The target was the PLAT domain of phospholipase C from Paraclostridium bifermentans. Its binding site was a group of loops, rich in acidic side chains, with a few hydrophobic residues among them.

Target sequence: NEFNIVLKTADNKYAGTDDNVYFGFETNEGKKFEWKLDNAGNDFERNQVDNYILKTKDGEEVDINNISNYWIRKERLTSISDDWELSNFKLIANGKVIQQQDVNKVFTGNETYYINK

Starting minibinder, 79 residues: GNFDFTNEEADPDISPRELRREVFALFFRILKKKGYGDEEARRMALKEIQNLTPKERRSVIEHVVRKYRKRRRRARRAQ

Computed backbone of the complex, before any changes:
């Protein structure tokens, strides 16, 4: 299985971050998957759209209909929060958008945004 | 205060001097983002780096080295 998450950092001064950002989901059985979002280029710059291809470990199969919730989690790199403003996201599975939202949220400190189906 | 990085903390692709510069730039940028002036942000950046816990220090170094490598790879491809 292959998932893409597409994240847009807001077009506001200081919206970008060097803090750690993760995407994860949980199955109805309670199994959790989480990835640190880290591309070859600079991630989470002001007004930037970042696309992350997420693959399950060893080709483990996950049915998108068996996912109960998703989340976007920010984690401070240092003792000082590098606040991140997320404009919107799209979650794509097997080439189809399965979830998208305008979020318009500033993540401060260590914070998790839960995405309900 | 002063902060120095060892050769063990640095990486074959980034010298201790380069690592010091990159780590300072990270903290300075964040402090400027918080609204501090240049002089105060500089002083605070040095203080924050000096006061990093061992865990925080490893995390910051790992992040900075990773970003540095990404920049170098992209610069080579663009040439």
């Amino acid at each position: 299985n292959e998932f893409n998450i597409v994240l847009k950092t807001a077009d506001n001064k200081y919206a970008g971050t060097d803090d750690n950002v993760y995407f994860g989901f949980e199955t109805n059985e309670g199994k959790k998957f989480e990835w640190k979002l880290d591309n070859a280029g600079n991630d989470f710059e002001r007004n930037q759209v970042d696309n992350y291809i997420l693959k399950t470990k060893d080709g483990e199969e996950v049915d998108i209909n068996n996912i109960s919730n998703y989340w976007i989690r920010k984690e401070r790199l240092t003792s000082i929060s590098d606040d991140w403003e997320l404009s919107n996201f799209k979650l794509i599975a097997n080439g189809k958008v399965i979830q998208q939202q305008d979020v318009n949220k500033v993540f401060t400190g260590n914070e998790t945004y839960y995405i309900n189906k | 205060g002063n902060f120095d990085f060892t050769n063990e903390e640095a990486d074959p692709d980034i010298s201790p001097r380069e690592l010091r510069r990159e780590v300072f730039a990270l903290f300075f940028r964040i402090l400027k983002k918080k609204g501090y002036g240049d002089e105060e942000a500089r002083r605070m950046a040095l203080k924050e780096i000096q006061n990093l816990t061992p865990k925080e220090r490893r995390s910051v170094i790992e992040h900075v080295v990773r970003k540095y490598r990404k920049r170098r790879r992209r610069a080579r491809r663009a040439q």

The binder's first helix lay against target Thr78 and Ile80 and formed salt bridges with target Asp18 and Asp82. Its second helix reached target Ser79 and Ile80, and its third presented basic residues to target Asp18, Asp38 and Asp43. All structures and effects on binding described here came from computational prediction, and none was measured.

The first trial changed binder Phe27 to Tyr, Glu39 to Arg and Glu48 to Tyr. This variant was predicted to bind better and became the best design so far. Tyr27 kept its predecessor's contact with target Thr78 and also reached Ile80. Tyr48 gave up a hydrogen bond to target Ser79 but stayed against Ile80, where an aromatic ring may be a better neighbour than a carboxylate. Arg39 made no lasting contact, and the separate contributions were unresolved.

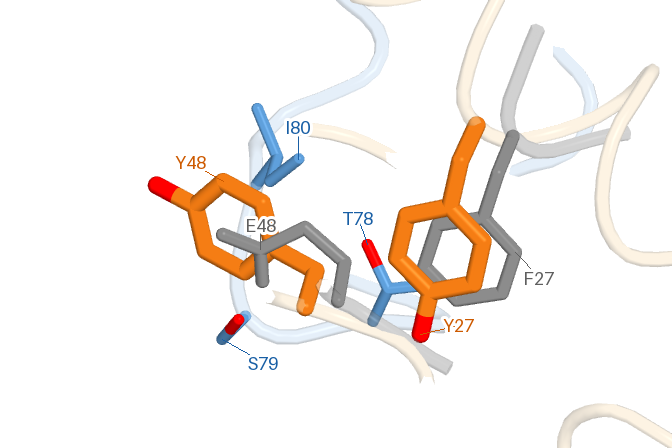
Phe27 to Tyr and Glu48 to Tyr near target Thr78, Ser79 and Ile80, with old side chains gray, new ones orange and target residues blue. Here and below, any dashes link polar atoms that lie close in one sampled model; the text goes by what most predictions agree on, which may be fewer bonds.

In the second trial, Phe3 to Leu, Ile14 to Met and binder Asp38 to Pro were predicted to be tolerated but brought no gain, so they were not kept. None of these positions engaged the target before or after.

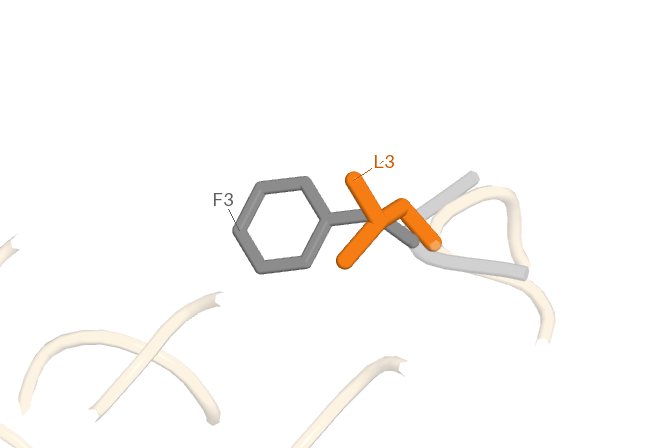
Phe3 to Leu in a binder loop.

Leu46 to Ile, Thr53 to Ser and Ser59 to Ala came next, and were carried forward with a slight predicted advantage. Position 59, in the third helix, only grazed target Leu77 with either side chain, and the other two lay outside the interface. The contacts did not explain the gain.

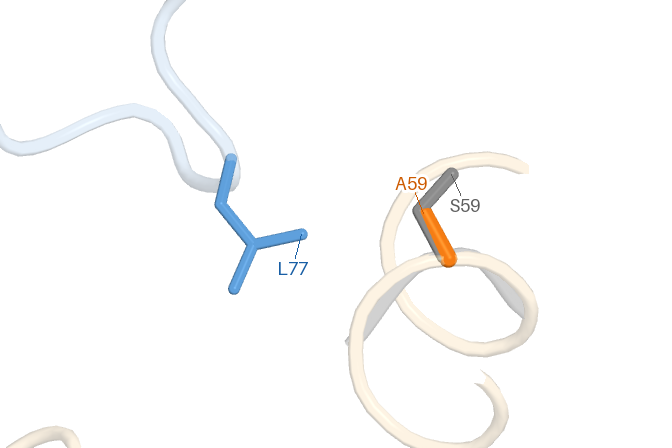
Ser59 to Ala beside target Leu77.

The fourth trial combined Asn7 to Glu, Lys32 to Arg and Gln50 to Arg, which left predicted binding about the same and were set aside. Arg32 brushed target Tyr14 as lightly as the lysine had, while positions 7 and 50 had no steady partner on the target.

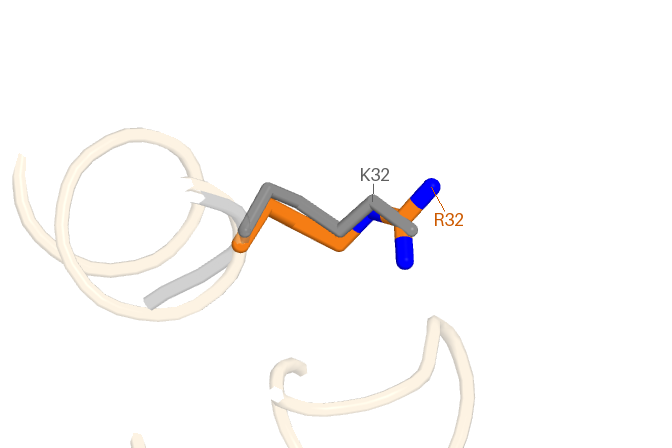
Lys32 to Arg in the binder's first helix.

Pairing Asn7 to Glu with the reversal of Tyr27 to Phe was predicted to be neutral, and Tyr27 stayed. Either ring rested against target Thr78 and Ile80. This suggested that the hydroxyl added little, and that the first trial's gain owed more to its other mutations.

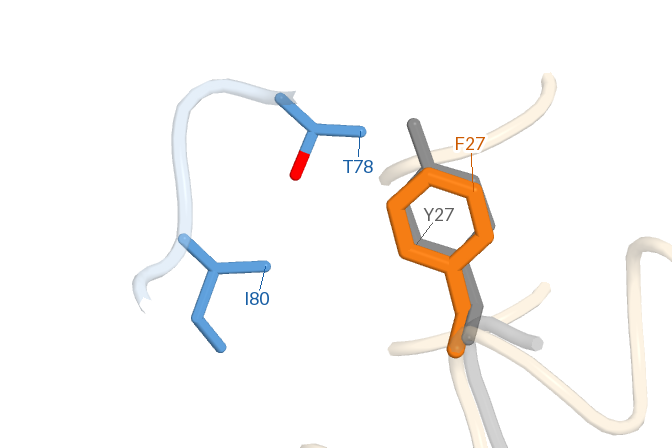
Tyr27 to Phe beside target Thr78 and Ile80.

The sixth trial joined Asn7 to Glu and Gln50 to Arg with Leu52 to Met. The result was predicted to bind slightly better and became the best design so far. None of the three touched the target steadily, but binder Glu56 now settled against target Ser79, so the effect may have been indirect.

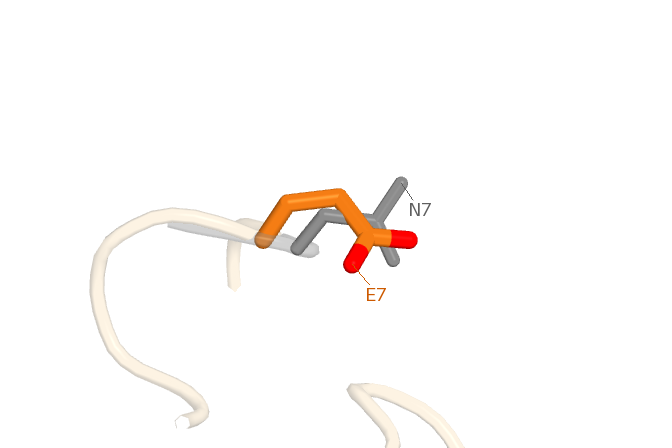
Asn7 to Glu in a binder loop.

Arg29 to Asn, Ile30 to Arg and Arg66 to Lys were together predicted to be damaging and were dropped. In the first helix, Asn29 lost the salt bridges to target Asp18 and Asp82. Arg30 stayed against target Ile80 and Asp82, adding a salt bridge to Asp19 and hydrogen bonds to Thr78 and the Ile80 backbone. Lys66 preserved the bridge to target Asp38. The new polar contacts apparently did not make up for what was displaced, perhaps including the close hydrophobic fit of isoleucine.

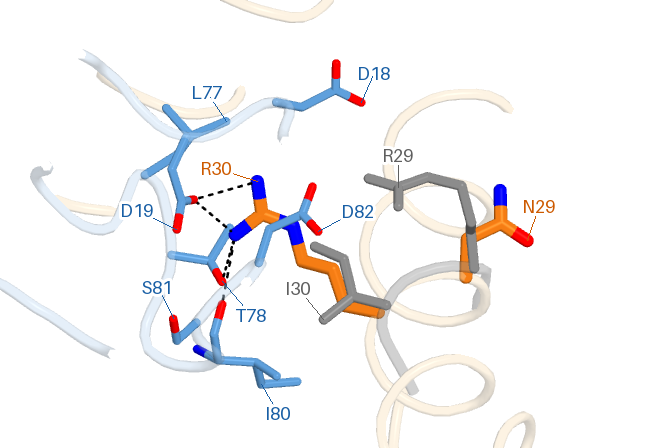
Ile30 to Arg and Arg29 to Asn near target Asp18, Asp19, Thr78, Ile80 and Asp82.

With Asn2 to Asp, Tyr27 to Leu and Arg39 to Glu, the eighth variant was predicted to bind worse and was discarded. Tyr27 had covered target Thr78 and Ile80, whereas leucine scarcely reached Thr78. Loss of the ring was a plausible cause, although the other two mutations, both outside the interface, also made the binder more negative opposite an acidic site.

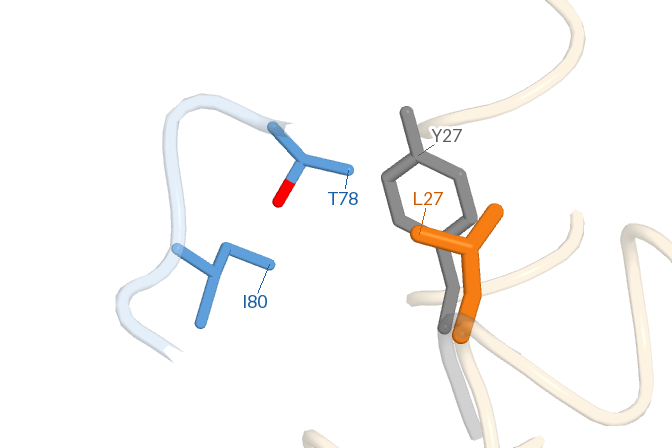
Tyr27 to Leu beside target Thr78 and Ile80.

The ninth trial introduced Ile30 to Asn, Arg66 to Asp and Arg74 to Leu, a set predicted to be damaging and not retained. Asn30 gained a hydrogen bond to the backbone of target Ile80, but put a polar group beside that hydrophobic residue. Asp66 faced target Asp38 with a like charge where there had been a salt bridge, and Leu74 lost a faint contact with target Gly41 and Asn42. Either of the first two changes could account for the decline.

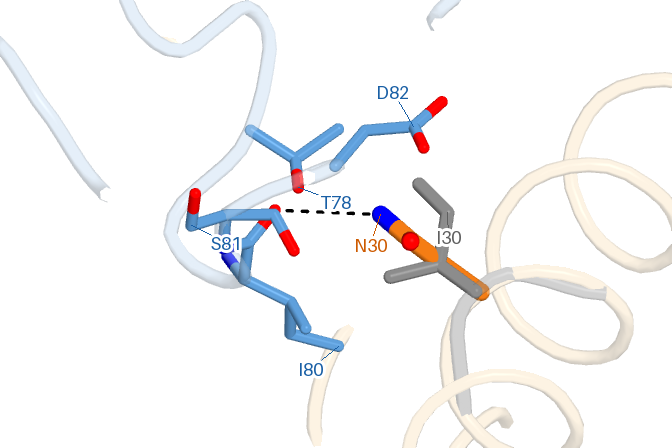
Ile30 to Asn near target Thr78, Ile80, Ser81 and Asp82.

Asp4 to Tyr, Lys47 to Tyr and Glu56 to Arg were predicted to be tolerated, leaving the best design so far unchanged. Neither tyrosine engaged the target. Arg56 lay along target Thr78 and Ser79 as the glutamate had, while its hydrogen bond to the target backbone moved from Ser79 to Leu77. Charge seemed to matter little here, even with target Arg76 nearby.

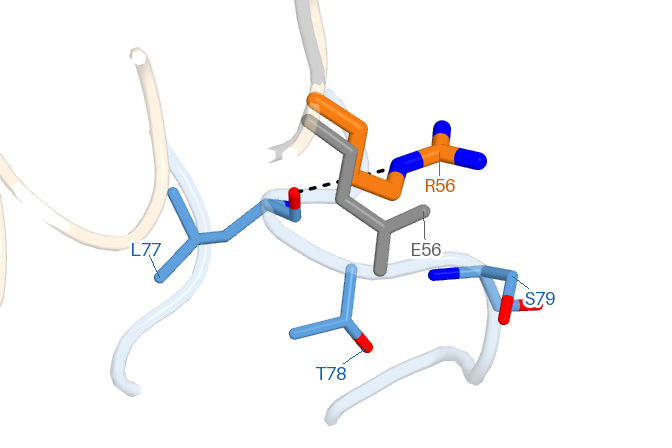
Glu56 to Arg beside target Leu77, Thr78 and Ser79.

In the eleventh trial, Arg29 to His, Leu31 to Tyr and Lys67 to Tyr gave worse predicted binding and were rejected. His29 leaned on target Tyr14 instead of bridging to Asp18 and Asp82. Tyr67 exchanged salt bridges with target Asp18 and Glu45 for contact with Asn42 and a hydrogen bond to the Asp43 backbone. Tyr31 remained on target Ile80. Removing both basic partners of target Asp18 at once may have been costly, though the extra bulk at position 31 could also have contributed.

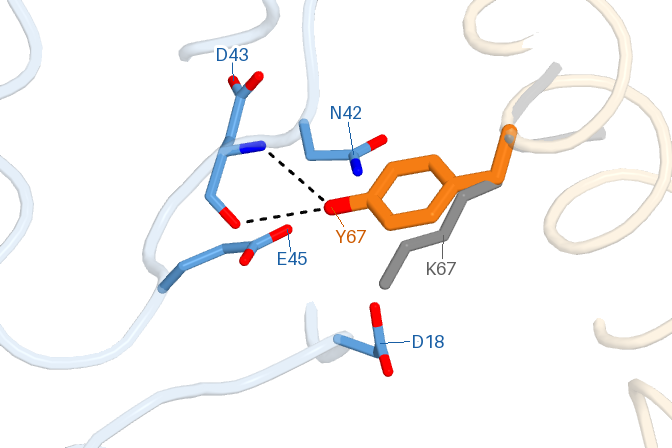
Lys67 to Tyr near target Asp18, Asn42, Asp43 and Glu45.

The next variant, carrying Lys33 to Leu, Tyr48 to Leu and Arg74 to Thr, was predicted to bind worse and was not kept. Lys33 had formed a salt bridge with target Asp82 and hydrogen bonds to the backbone of target Tyr14, Gly16 and Asp83. Leucine, lacking the amino group, could only rest against target Lys13 and Tyr14. Leu48 still met target Ile80 and added Thr78, and Thr74 lost only a marginal contact, so the missing lysine was the likeliest cause.

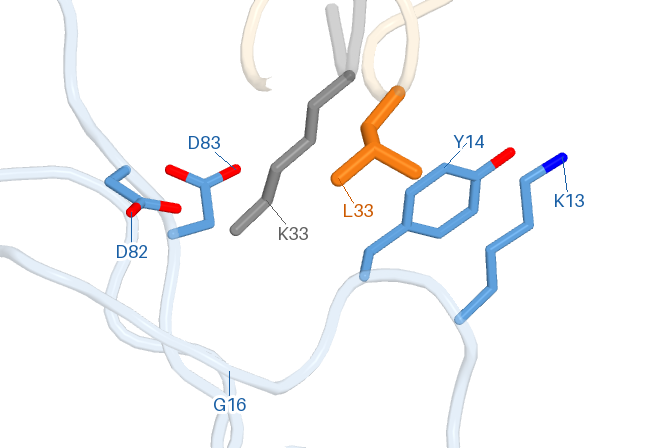
Lys33 to Leu near target Lys13, Tyr14, Gly16, Asp82 and Asp83.

Ile30 to Glu, Glu56 to His and Arg74 to His made up the thirteenth trial, which was predicted to be severely damaging and went no further. The binder could not be placed reliably on the target, so the new contacts were unknown. Ile30 had sat against target Ile80 and Asp82, and a carboxylate there would be expected to suit neither the hydrocarbon nor the acid.

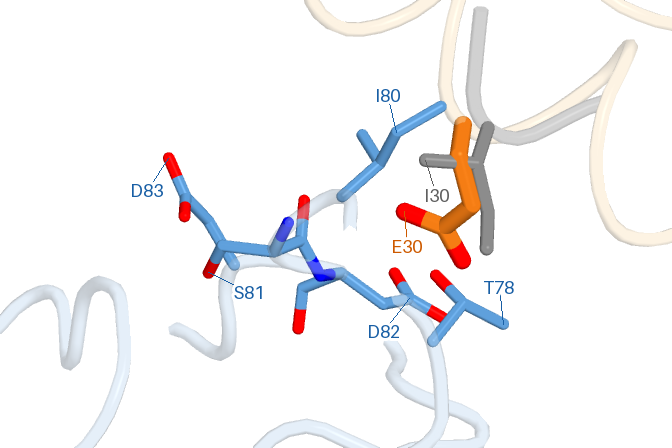
Ile30 to Glu, shown with target Thr78, Ile80, Asp82 and Asp83.

After Lys33 to Asn, Ala59 to Ile and Val60 to Asp, the binder was predicted to bind far worse, and the set was dropped. The modelled complex was too uncertain to interpret. Judging from the old contacts, the short, neutral Asn33 probably could not replace the lysine's polar network, while Asp60 put a charge where valine had skimmed target Leu77 and Thr78. A bulkier residue 59 may have added strain.

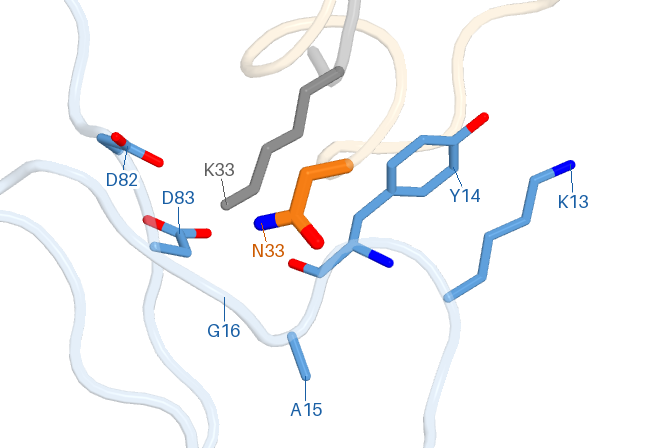
Lys33 to Asn, shown with target Tyr14, Gly16, Asp82 and Asp83.

The fifteenth trial changed Arg29 to Tyr, Arg66 to Gln and Arg74 to Glu. These were predicted to be tolerated but were not adopted. Tyr29 traded its salt bridges for contact with target Tyr14, Gln66 held target Asp38 through a hydrogen bond, and Glu74 stayed at the fringe. Binder Arg73 also gained a hydrogen bond to the backbone of target Ala40. The salt bridges from positions 29 and 66 thus appeared replaceable, at least in this combination.

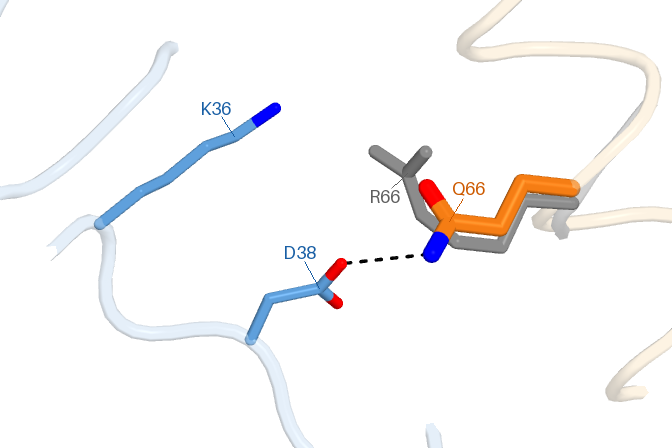
Arg66 to Gln beside target Lys36 and Asp38.

Ser15 to Thr, Glu56 to Arg and Lys67 to Glu made little difference to predicted binding, and the best design so far stood. Thr15 had no target partner. Glu67 lost the lysine's salt bridges and sat near the like charges of target Asp38 and Asp43, while Arg56 hydrogen-bonded to the backbone of target Arg76, Leu77 and Thr78. Either these effects offset each other, or Lys67 contributed less than its contacts implied.

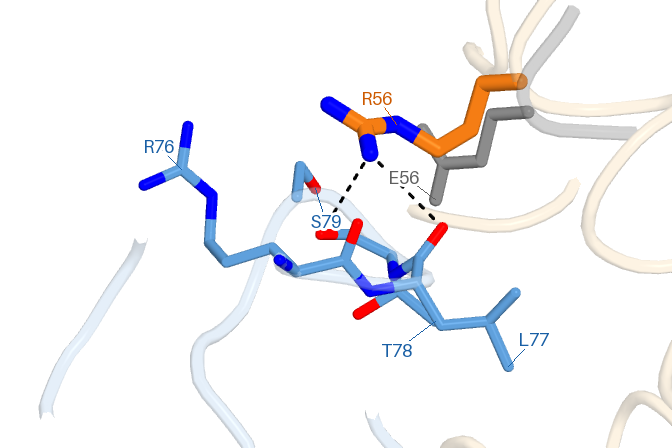
Glu56 to Arg beside target Arg76, Leu77, Thr78 and Ser79.

In the seventeenth trial, Tyr48 to Met and Arg66 to Trp were predicted to be damaging and were left behind. Met48 still touched target Ile80, and Trp66 replaced the salt bridge to target Asp38 with a hydrogen bond. Since glutamine had been tolerated with a similar exchange, the bulk of tryptophan or the loss of the ring at 48 seemed a better explanation than charge alone. Binder Arg29 also lost its bridge to target Asp82, and binder His63 its hydrogen bond to target Asp18.

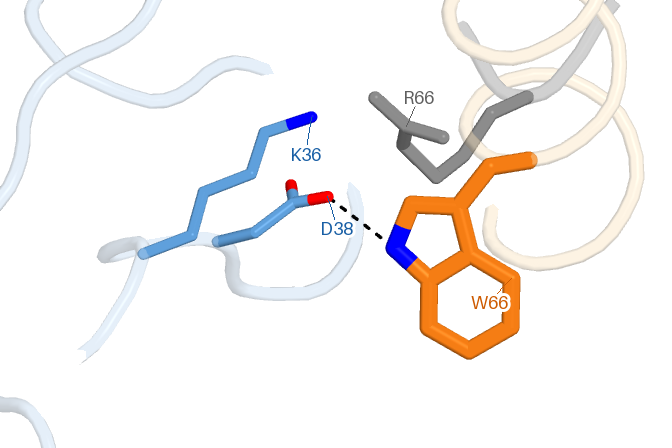
Arg66 to Trp beside target Lys36 and Asp38.

Asp11 to Gly with Arg73 to Ala was predicted to be slightly advantageous, and this variant became the best design so far. Position 11 lay in a loop outside the interface, and Ala73 merely gave up a glancing contact with target Ala40. Nothing in the contacts accounted for the improvement.

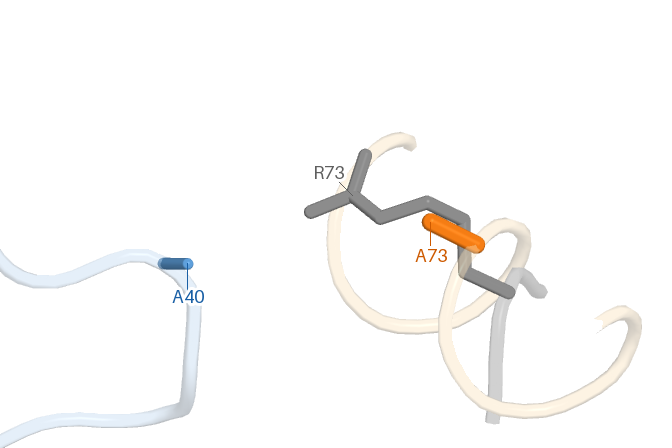
Arg73 to Ala near target Ala40.

The nineteenth trial made Tyr27 to Leu, Tyr48 to Trp and His63 to Ile, giving a variant that was predicted to bind worse and was not kept. Leu27 no longer reached target Thr78 or Ile80. Ile63 stayed against target Asp18 and Leu77 but could not hydrogen-bond to the aspartate. Trp48 spread across target Thr78 and Ile80 and bonded to Ser79, while binder Leu31 lost its hold on target Ile80. The larger ring apparently did not compensate for these losses.

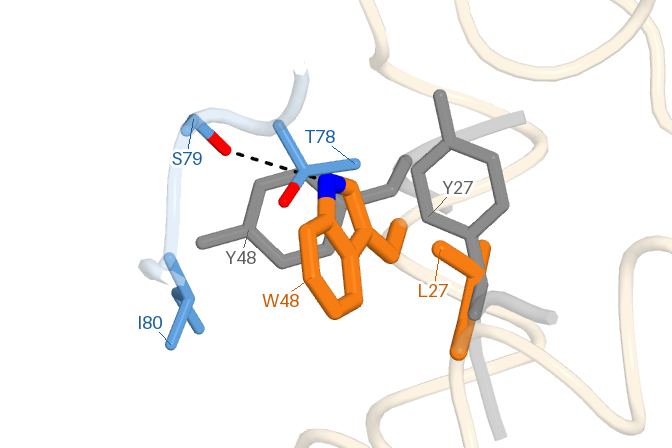
Tyr48 to Trp and Tyr27 to Leu near target Thr78, Ser79 and Ile80.

The best design overall was that of the eighteenth trial, which also carried the mutations of the first, third and sixth. It was predicted to bind far better than the starting design, with a confidently modelled interface.

Final sequence: GNFDFTEEEAGPDISPRELRREVFALYFRILKKKGYGDREARRMAIKYIRNMSPKERRAVIEHVVRKYRKRRARARRAQ

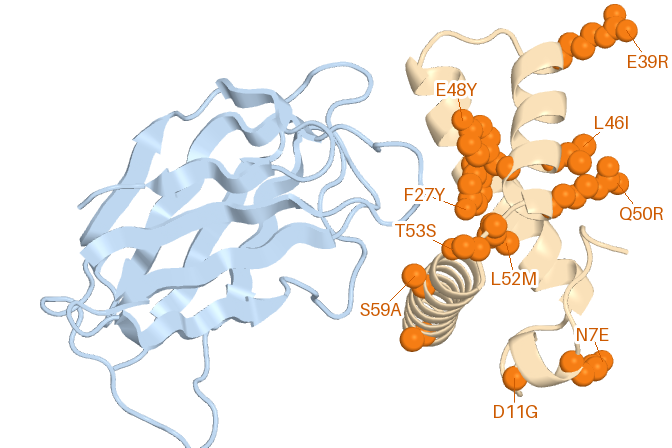
The final complex, with the target pale blue, the binder pale orange and side chains that differ from the start as orange spheres.

The predictions favored a binder that surrounded target Ile80 with hydrophobic side chains: Tyr or Phe at 27, Ile at 30, Leu at 31 and Tyr at 48. Beside this cluster they favored Lys33, which joined target Asp82 to the backbone of neighbouring loops, and His63, which could both pack against and hydrogen-bond to target Asp18. Binder Arg29, Arg66, Lys67 and Lys70 matched the site's acids, although the first three were replaceable in some combinations and Lys70 was never varied. Binder position 56 accepted either charge.

Because the mutations came in groups, the cautions were inferences too. The predictions argued against polar or charged residues at binder position 30, replacing Lys33, Leu at 27, Asp at 60, Asp or Trp at 66, and removing both salt bridges to target Asp18 together.